Mutational analysis of an antibody Fv designed against L antigen family member 3

Target, L antigen family member 3: MATGGDSNLEAGKLEFSLDVPFPSSHEALIALRSLSPDQEPRRGGISKQLSVSGSTLSVRWSADEARILRVSVSSFLDHLSLVIETMEMFGPSLLCDAAQVC

Starting Fv, with heavy and light chains each numbered sequentially: VH: EVQLVESGGGLVQPGGSLRLSCAASGFDFSLSNMNWVRQAPGKGLEWVGEIRSEALNYTTHYAESVKGRFTISRDDSKNSLYLQMNSLKTEDTAVYYCARFIDPWYIIPDENSGLEPWGQGTTVTVSS VL: DIVMTQTPLSLSVTPGQPASISCKSSQSLQIFTDQPALNWVLQKPGQSPQRLIYEASKRSSGVPDRFSGSGSGTDFTLKISRVEAEDVGVYYCMQNYDLPTFGQGTKLEIK

Predicted starting complex, target first:
Amino acid sequence: MATGGDSNLEAGKLEFSLDVPFPSSHEALIALRSLSPDQEPRRGGISKQLSVSGSTLSVRWSADEARILRVSVSSFLDHLSLVIETMEMFGPSLLCDAAQVC
Amino acid sequence: EVQLVESGGGLVQPGGSLRLSCAASGFDFSLSNMNWVRQAPGKGLEWVGEIRSEALNYTTHYAESVKGRFTISRDDSKNSLYLQMNSLKTEDTAVYYCARFIDPWYIIPDENSGLEPWGQGTTVTVSS
Amino acid sequence: DIVMTQTPLSLSVTPGQPASISCKSSQSLQIFTDQPALNWVLQKPGQSPQRLIYEASKRSSGVPDRFSGSGSGTDFTLKISRVEAEDVGVYYCMQNYDLPTFGQGTKLEIK
Repeated sequence: MATGGDSNLEAGKLEFSLDVPFPSSHEALIALRSLSPDQEPRRGGISKQLSVSGSTLSVRWSADEARILRVSVSSFLDHLSLVIETMEMFGPSLLCDAAQVC
Repeated sequence: EVQLVESGGGLVQPGGSLRLSCAASGFDFSLSNMNWVRQAPGKGLEWVGEIRSEALNYTTHYAESVKGRFTISRDDSKNSLYLQMNSLKTEDTAVYYCARFIDPWYIIPDENSGLEPWGQGTTVTVSS
Repeated sequence: DIVMTQTPLSLSVTPGQPASISCKSSQSLQIFTDQPALNWVLQKPGQSPQRLIYEASKRSSGVPDRFSGSGSGTDFTLKISRVEAEDVGVYYCMQNYDLPTFGQGTKLEIK
């Protein structure tokens, strides 16, 4: 279902990435909407970029410390699990207006 | 082939209202985050506001100078972007451009990924 | 709001000579270590603006390779290796790290 990696490219910054395949680009876009409801400044210790390419949701993190990174990734995985479960049980339209209404 | 065409500019008195339109073609408008940018006579570019794609829930944001007076909307079925301007002031006099900007935090696919076209502009004059 | 400061505000260049424009932001524009949210936009006389450079150093399609961008963090530079008559206009830096803001513009003239 999902793939991920951890990379340490520059001094003082830790990075992590995750790729989550969906059955369609429509479902990947619904997931993006459900998992990124707000635009906040990403200065300081943690930042996160979400993107959709084809039917894959990709996430990149950057953080100053491993603890902050692990908390953010764990929180994301919890929310992702809820989104996937909701799509499987009730269909993607329930999560937002990708189908009709939001 | 990629085009943005603004219309609806004109002369209006202070306190008046005006509605601008922007017609898009040649790219997937429904996946695009759309922006209004203005340029007062002899001055630089000033961002006015944005409306994001359906995938980002049509969220809008405005420059402080226009917040509460201007409203951005879109109709994806018509590939059209709108700017409703109310309570106009003389300092709102400008050429108004529509443009597509990429949001680097939430990257959405389209056939012209990375493309940031601008329209030709429409002139709004607010004068007594 | 992120403040963008350009220098110089006006630049007069002999054809064939290089030009350099500086842009400084009031905070870092880095998304990760490799993605500065900094763009360069040119407005030629009587024309609409057009994007030249995105992500600080990447040229938009159709932009000549005499235009190059560099920088990271808060300091960015646009260079034109050999100025031509068609390059006249006003150059703006623009950040899209947060809600977009523009520099004041740099007017490029041929002397």

All structures and binding outcomes were predicted in silico, and none was measured.

Variant 1. The light F32Q and Q35S mutant looked like a large step backward from the starting baseline in predicted binding. Light F32 had rested against target Q49, R60, W61 and S62, and light Q35 had hydrogen-bonded to target Q49. The variant could not be placed reliably on the target. Loss of the aromatic ring and shortening of the polar side chain may both have contributed.

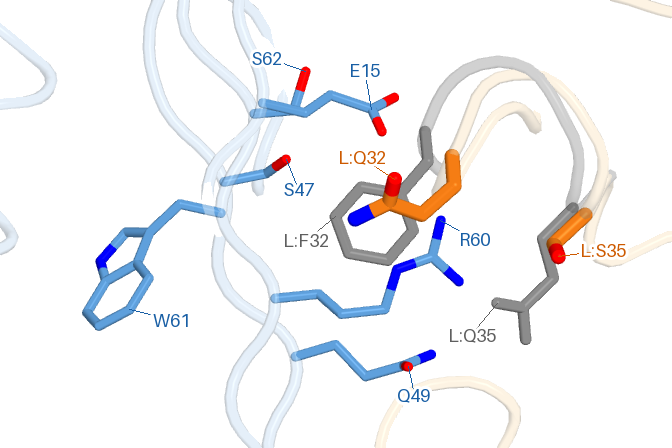
Light F32Q and Q35S overlaid on the baseline pose near target Q49, R60, W61 and S62, with old side chains gray, new ones orange and target residues blue. In every panel, a dashed line is a polar contact in that particular model; the text goes by what most predictions agree on, which may be fewer bonds.

Variant 2. Carrying heavy P104Y, the binder was impaired in predicted binding relative to the baseline. The proline, in CDR-H3, had made a backbone hydrogen bond to target Q49, whereas the mutant had no well-defined binding mode. Proline restricts backbone rotation, so it may have held the loop in a shape that tyrosine could not maintain.

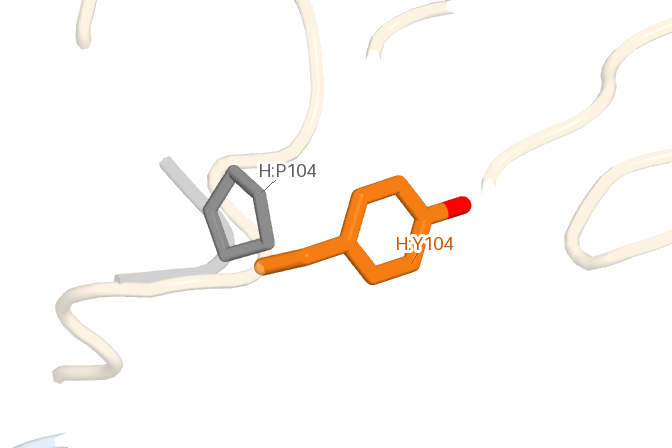
Heavy P104Y, with no target residue near enough to be drawn.

Variant 3. With light Q27Y and F32S, computed affinity appeared far lower than that of the baseline. Light Q27 had made no persistent target contact, while light F32 had covered target Q49, R60, W61 and S62. No dependable complex emerged. Replacing the broad ring with a small polar group was the likelier cause, although the mutations were not separated.

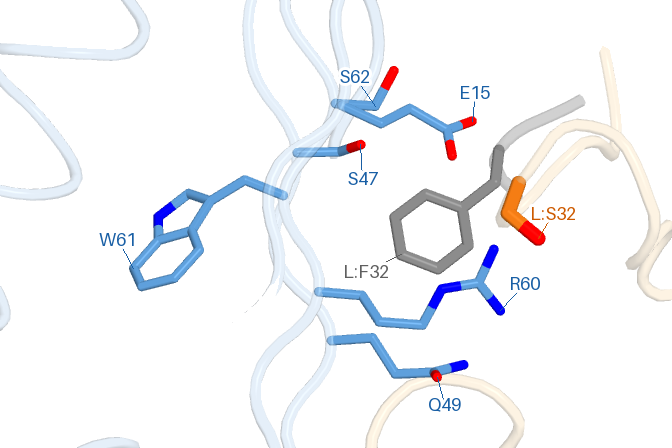
Light F32S overlaid on the baseline pose, beside target Q49, R60, W61 and S62.

Variant 4. The mutant combining heavy L31F and L56F with light D34Y was predicted to be a major setback. Heavy L31 and L56 had only grazed target L29 and S36, respectively, and light D34 had formed a salt bridge with target R60. The variant's placement was uncertain, so neither the added bulk nor the missing charge could be singled out. The starting design remained the baseline.

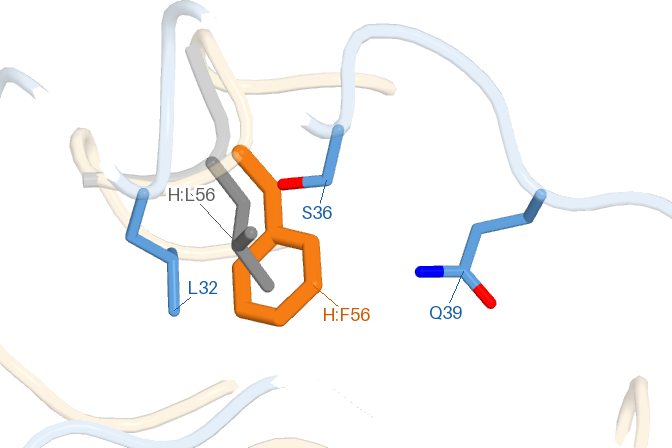
Heavy L56F overlaid on the baseline pose, near target L32, S36 and Q39.

Variant 5. Carrying heavy A55V and P109V with light T33P, the binder was greatly improved in predicted binding and became the baseline. In CDR-H2, heavy A55 had made a backbone hydrogen bond to target R33; the larger valine instead packed against target L32 and R33. Heavy P109 had leaned on target V52, whereas valine formed a main-chain hydrogen bond with it and contacted target S53. Unlike proline, valine has a backbone NH, which plausibly extended the pairing of CDR-H3 with this target strand. Light residue 33 only brushed target E10 and E15 in either form. No single mutation could be credited.

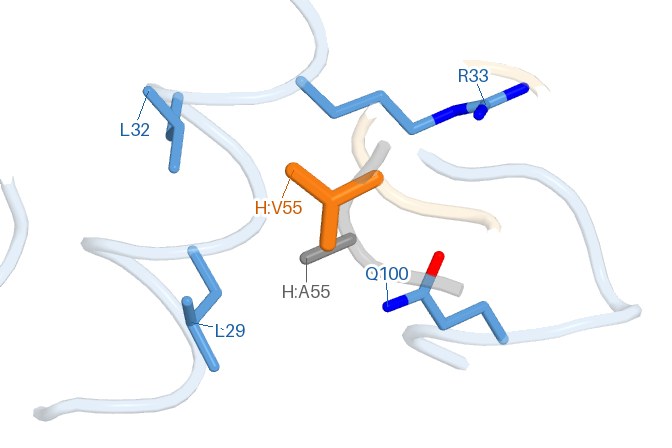
Heavy A55V with target L29, L32, R33 and Q100.

Variant 6. The modelled affinity of the heavy Y58L and L115I variant seemed higher than that of the baseline, and both mutations were kept. Neither position, in CDR-H2 and CDR-H3 respectively, engaged the target consistently before or after. Direct contacts therefore did not explain the gain.

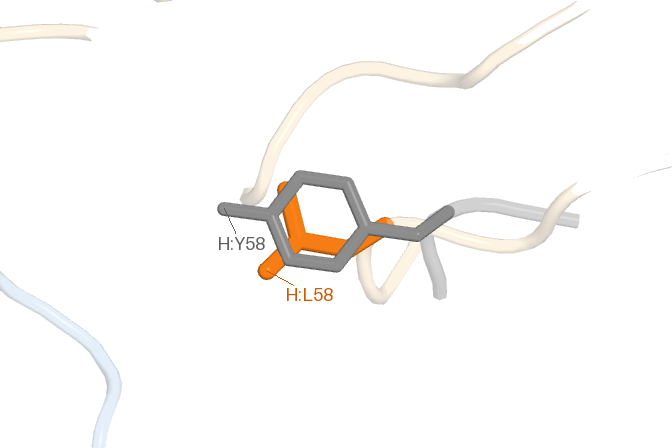
Heavy Y58L, with no target residue within drawing distance.

Variant 7. The heavy V109I and light P33K mutant looked like a step backward in predicted binding and was dropped. Isoleucine preserved the main-chain bond to target V52 and the contact with S53. Light P33, which in this baseline lay against target E10 and K13, gave way to a lysine that only skimmed target N8 and E15. The contacts pointed toward the light-chain mutation, without excluding a cost from the larger isoleucine.

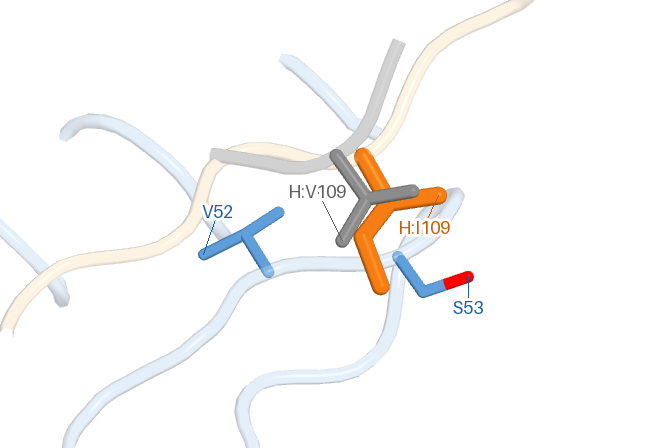
Heavy V109I beside target V52 and S53.

Variant 8. With heavy I108L alone, the binder was severely impaired in computed binding relative to the baseline. Isoleucine had reached both L29 and L32 on the target helix, but leucine reached only L32. Heavy V55 also lost target L32, and new contacts of heavy L31 with target L29 and heavy W105 with target P41 did not compensate. Because the two side chains are isomers, the site apparently depended on branching and shape beyond hydrophobicity.

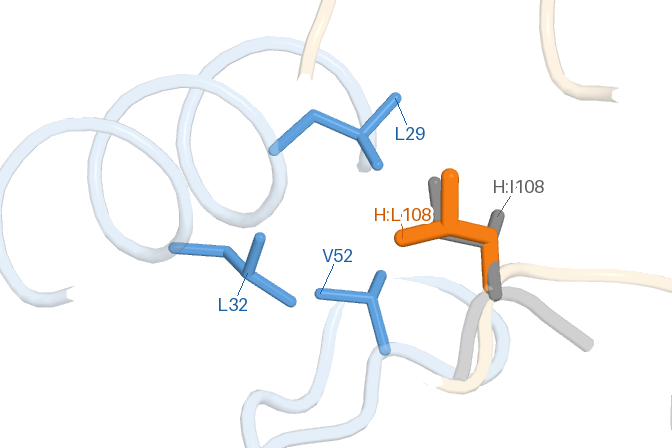
Heavy I108L with target L29, L32 and V52.

Variant 9. The heavy Y106I variant's predicted affinity was higher than that of the baseline, and the mutation was carried forward. Tyrosine had lain against target S36 and L50, whereas isoleucine contacted target L32. A compact aliphatic group may have fitted better at this leucine, which heavy V55 and I108 also touched. Its β-branching may also have favored an extended CDR-H3 backbone.

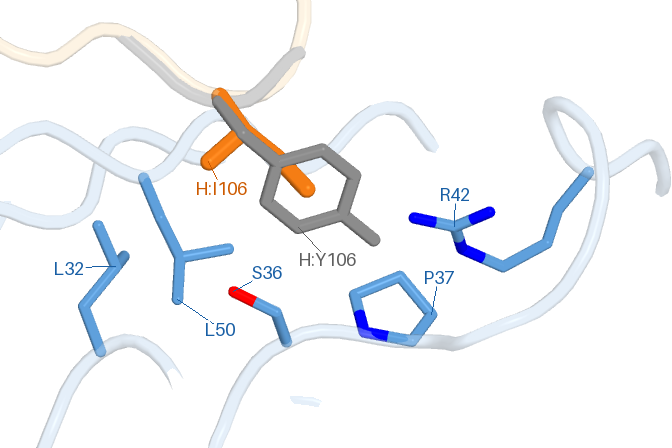
Heavy Y106I among target L32, S36, P37, R42 and L50.

Variant 10. The heavy W105D and I107N plus light D34M mutant was modelled as a large step backward. Main-chain bonds to target L50 and V52 survived, but heavy residue 105 exchanged packing against target S47 for a salt bridge with target R42, and heavy residue 107 no longer covered target Q49 and S51. Light M34 could not keep the salt bridge to target R60, and light Q35 shifted its hydrogen bond from target Q49 to R60. Backbone pairing thus seemed insufficient without the surrounding side-chain contacts.

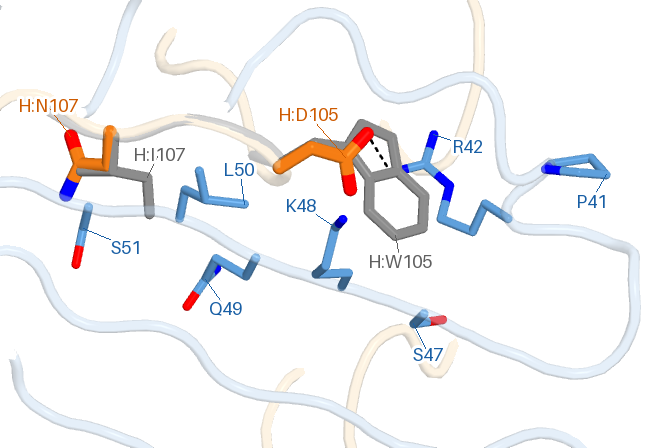
Heavy W105D and I107N with target R42, S47, Q49, L50 and S51.

Variant 11. Carrying heavy T59N and I107P with light D34N, the binder was much weaker than the baseline in predicted binding. Heavy P107 still contacted target Q49 and S51 and bonded to V52, but lost the main-chain bond to target L50, as expected of a residue lacking an amide hydrogen. Neutral light N34 gave up the salt bridge to target R60, and heavy residue 59 lost a marginal contact with target D38. Either of the first two losses could have dominated.

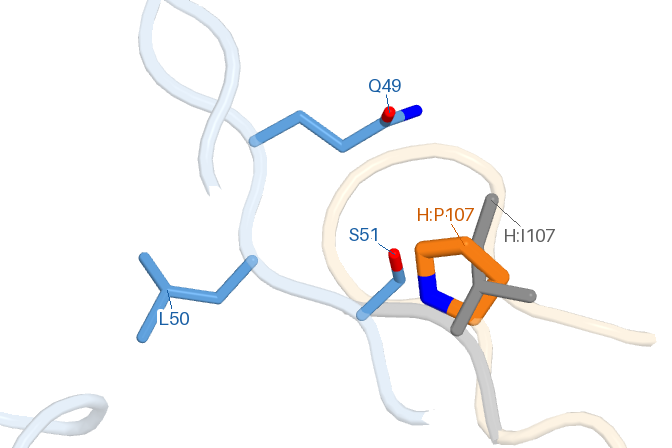
Heavy I107P alongside target Q49, L50 and S51.

Variant 12. With light F32W, Y97W and D98S, computed affinity appeared lower than that of the baseline. Light W32 retained target Q49, R60, W61 and S62 but not S47. In CDR-L3, W97 packed more closely against target R42, and residue 98 stayed at the fringe of target E40. Nearby, light I31 lost its backbone bond to target S47, light P33 its contact with target K13, and light D34 its salt bridge. The larger ring at light position 32 may have displaced CDR-L1, although it was not tested alone.

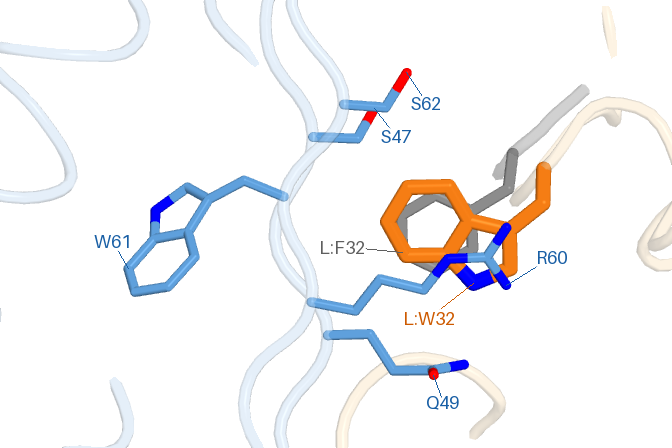
Light F32W with target S47, Q49, R60, W61 and S62.

Variant 13. The heavy E54R and T59D mutant looked essentially neutral in predicted binding and was not adopted. Heavy residue 54 moved from target V101 to the adjacent Q100, and heavy residue 59 lost its faint contact with target D38. Tolerance of a charge reversal and an added charge suggested that neither site made an essential ionic interaction, though opposing effects could have cancelled.

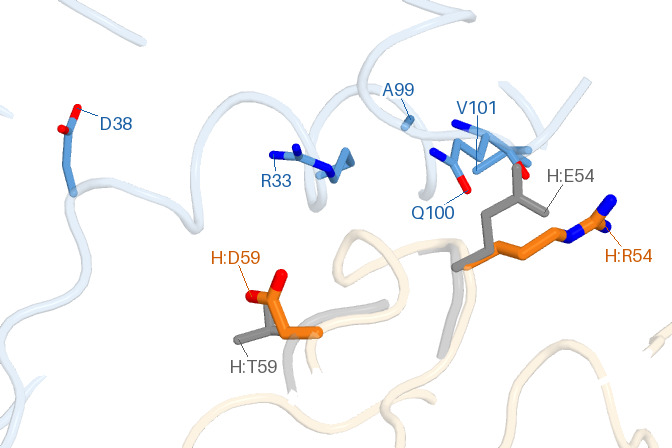
Heavy E54R and T59D near target R33, D38, Q100 and V101.

Variant 14. Bearing only light F32Y, the binder was greatly impaired in modelled binding relative to the baseline. Tyrosine kept target R60, W61 and S62 and gained E15, but lost S47 and Q49. A new backbone bond from heavy E54 to target R33 did not offset this. The sole chemical difference was a hydroxyl, which may have been hard to bury and shifted the ring.

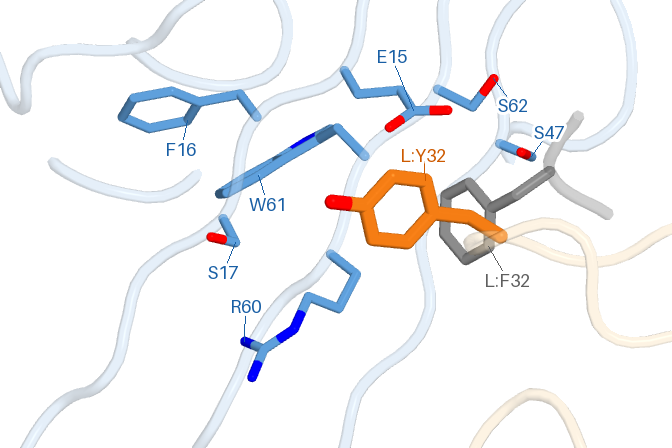
Light F32Y with target E15, S47, R60, W61 and S62.

Variant 15. The predicted affinity of the light P33E and D98G variant seemed about the same as that of the baseline, which was retained. Light P33 had packed against target K13, which glutamate scarcely reached despite its complementary charge. Light G98 lost a glancing contact with target E40, and heavy E54 left target V101. These peripheral contacts apparently contributed little.

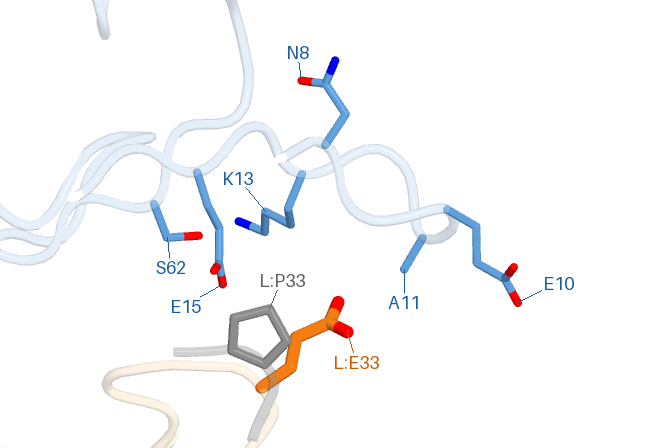
Light P33E near target E10, K13 and E15.

The best design overall was variant 9, carrying heavy A55V, Y58L, Y106I, P109V and L115I with light T33P. It was predicted to bind far better than the starting Fv, with a confidently modelled interface.

Final sequence: VH: EVQLVESGGGLVQPGGSLRLSCAASGFDFSLSNMNWVRQAPGKGLEWVGEIRSEVLNLTTHYAESVKGRFTISRDDSKNSLYLQMNSLKTEDTAVYYCARFIDPWIIIVDENSGIEPWGQGTTVTVSS VL: DIVMTQTPLSLSVTPGQPASISCKSSQSLQIFPDQPALNWVLQKPGQSPQRLIYEASKRSSGVPDRFSGSGSGTDFTLKISRVEAEDVGVYYCMQNYDLPTFGQGTKLEIK

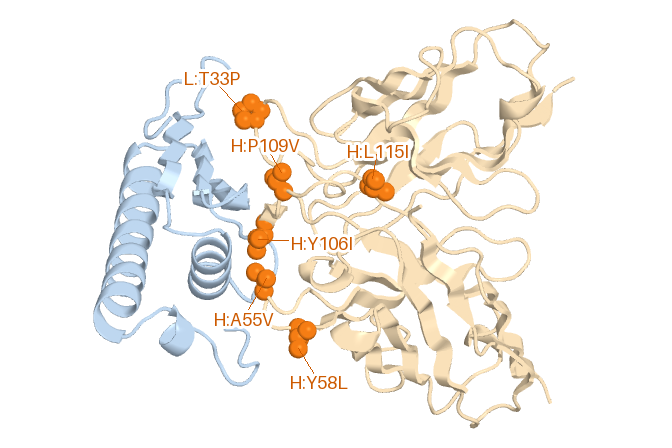
The final complex, with the target pale blue, the binder pale orange and side chains that differ from the start as orange spheres.

Taken together, the predictions favored a CDR-H3 that paired like a strand with target L50 and V52 through the backbone of heavy W105, I107 and V109. Proline was preferred to tyrosine at heavy 104, but at heavy 107 or 109 it came with a missing main-chain bond. Polar replacements at heavy 105 and 107 accompanied a large predicted loss. The target helix was best matched by β-branched aliphatic residues, with heavy V55, I106 and I108 gathered on target L32. Heavy I108 also reached target L29, and even leucine was a poor substitute for it.

On the light chain, the predictions favored phenylalanine at position 32, against target S47, Q49 and R60 to S62. Every variant replacing it fared worse, although only tyrosine was tested alone. They also favored keeping acidic light D34 opposite target R60 and the amide of light Q35 opposite target Q49, on evidence from combined mutations. Heavy 54 and 59 and light 98 appeared more permissive, as did light 33 when it received glutamate.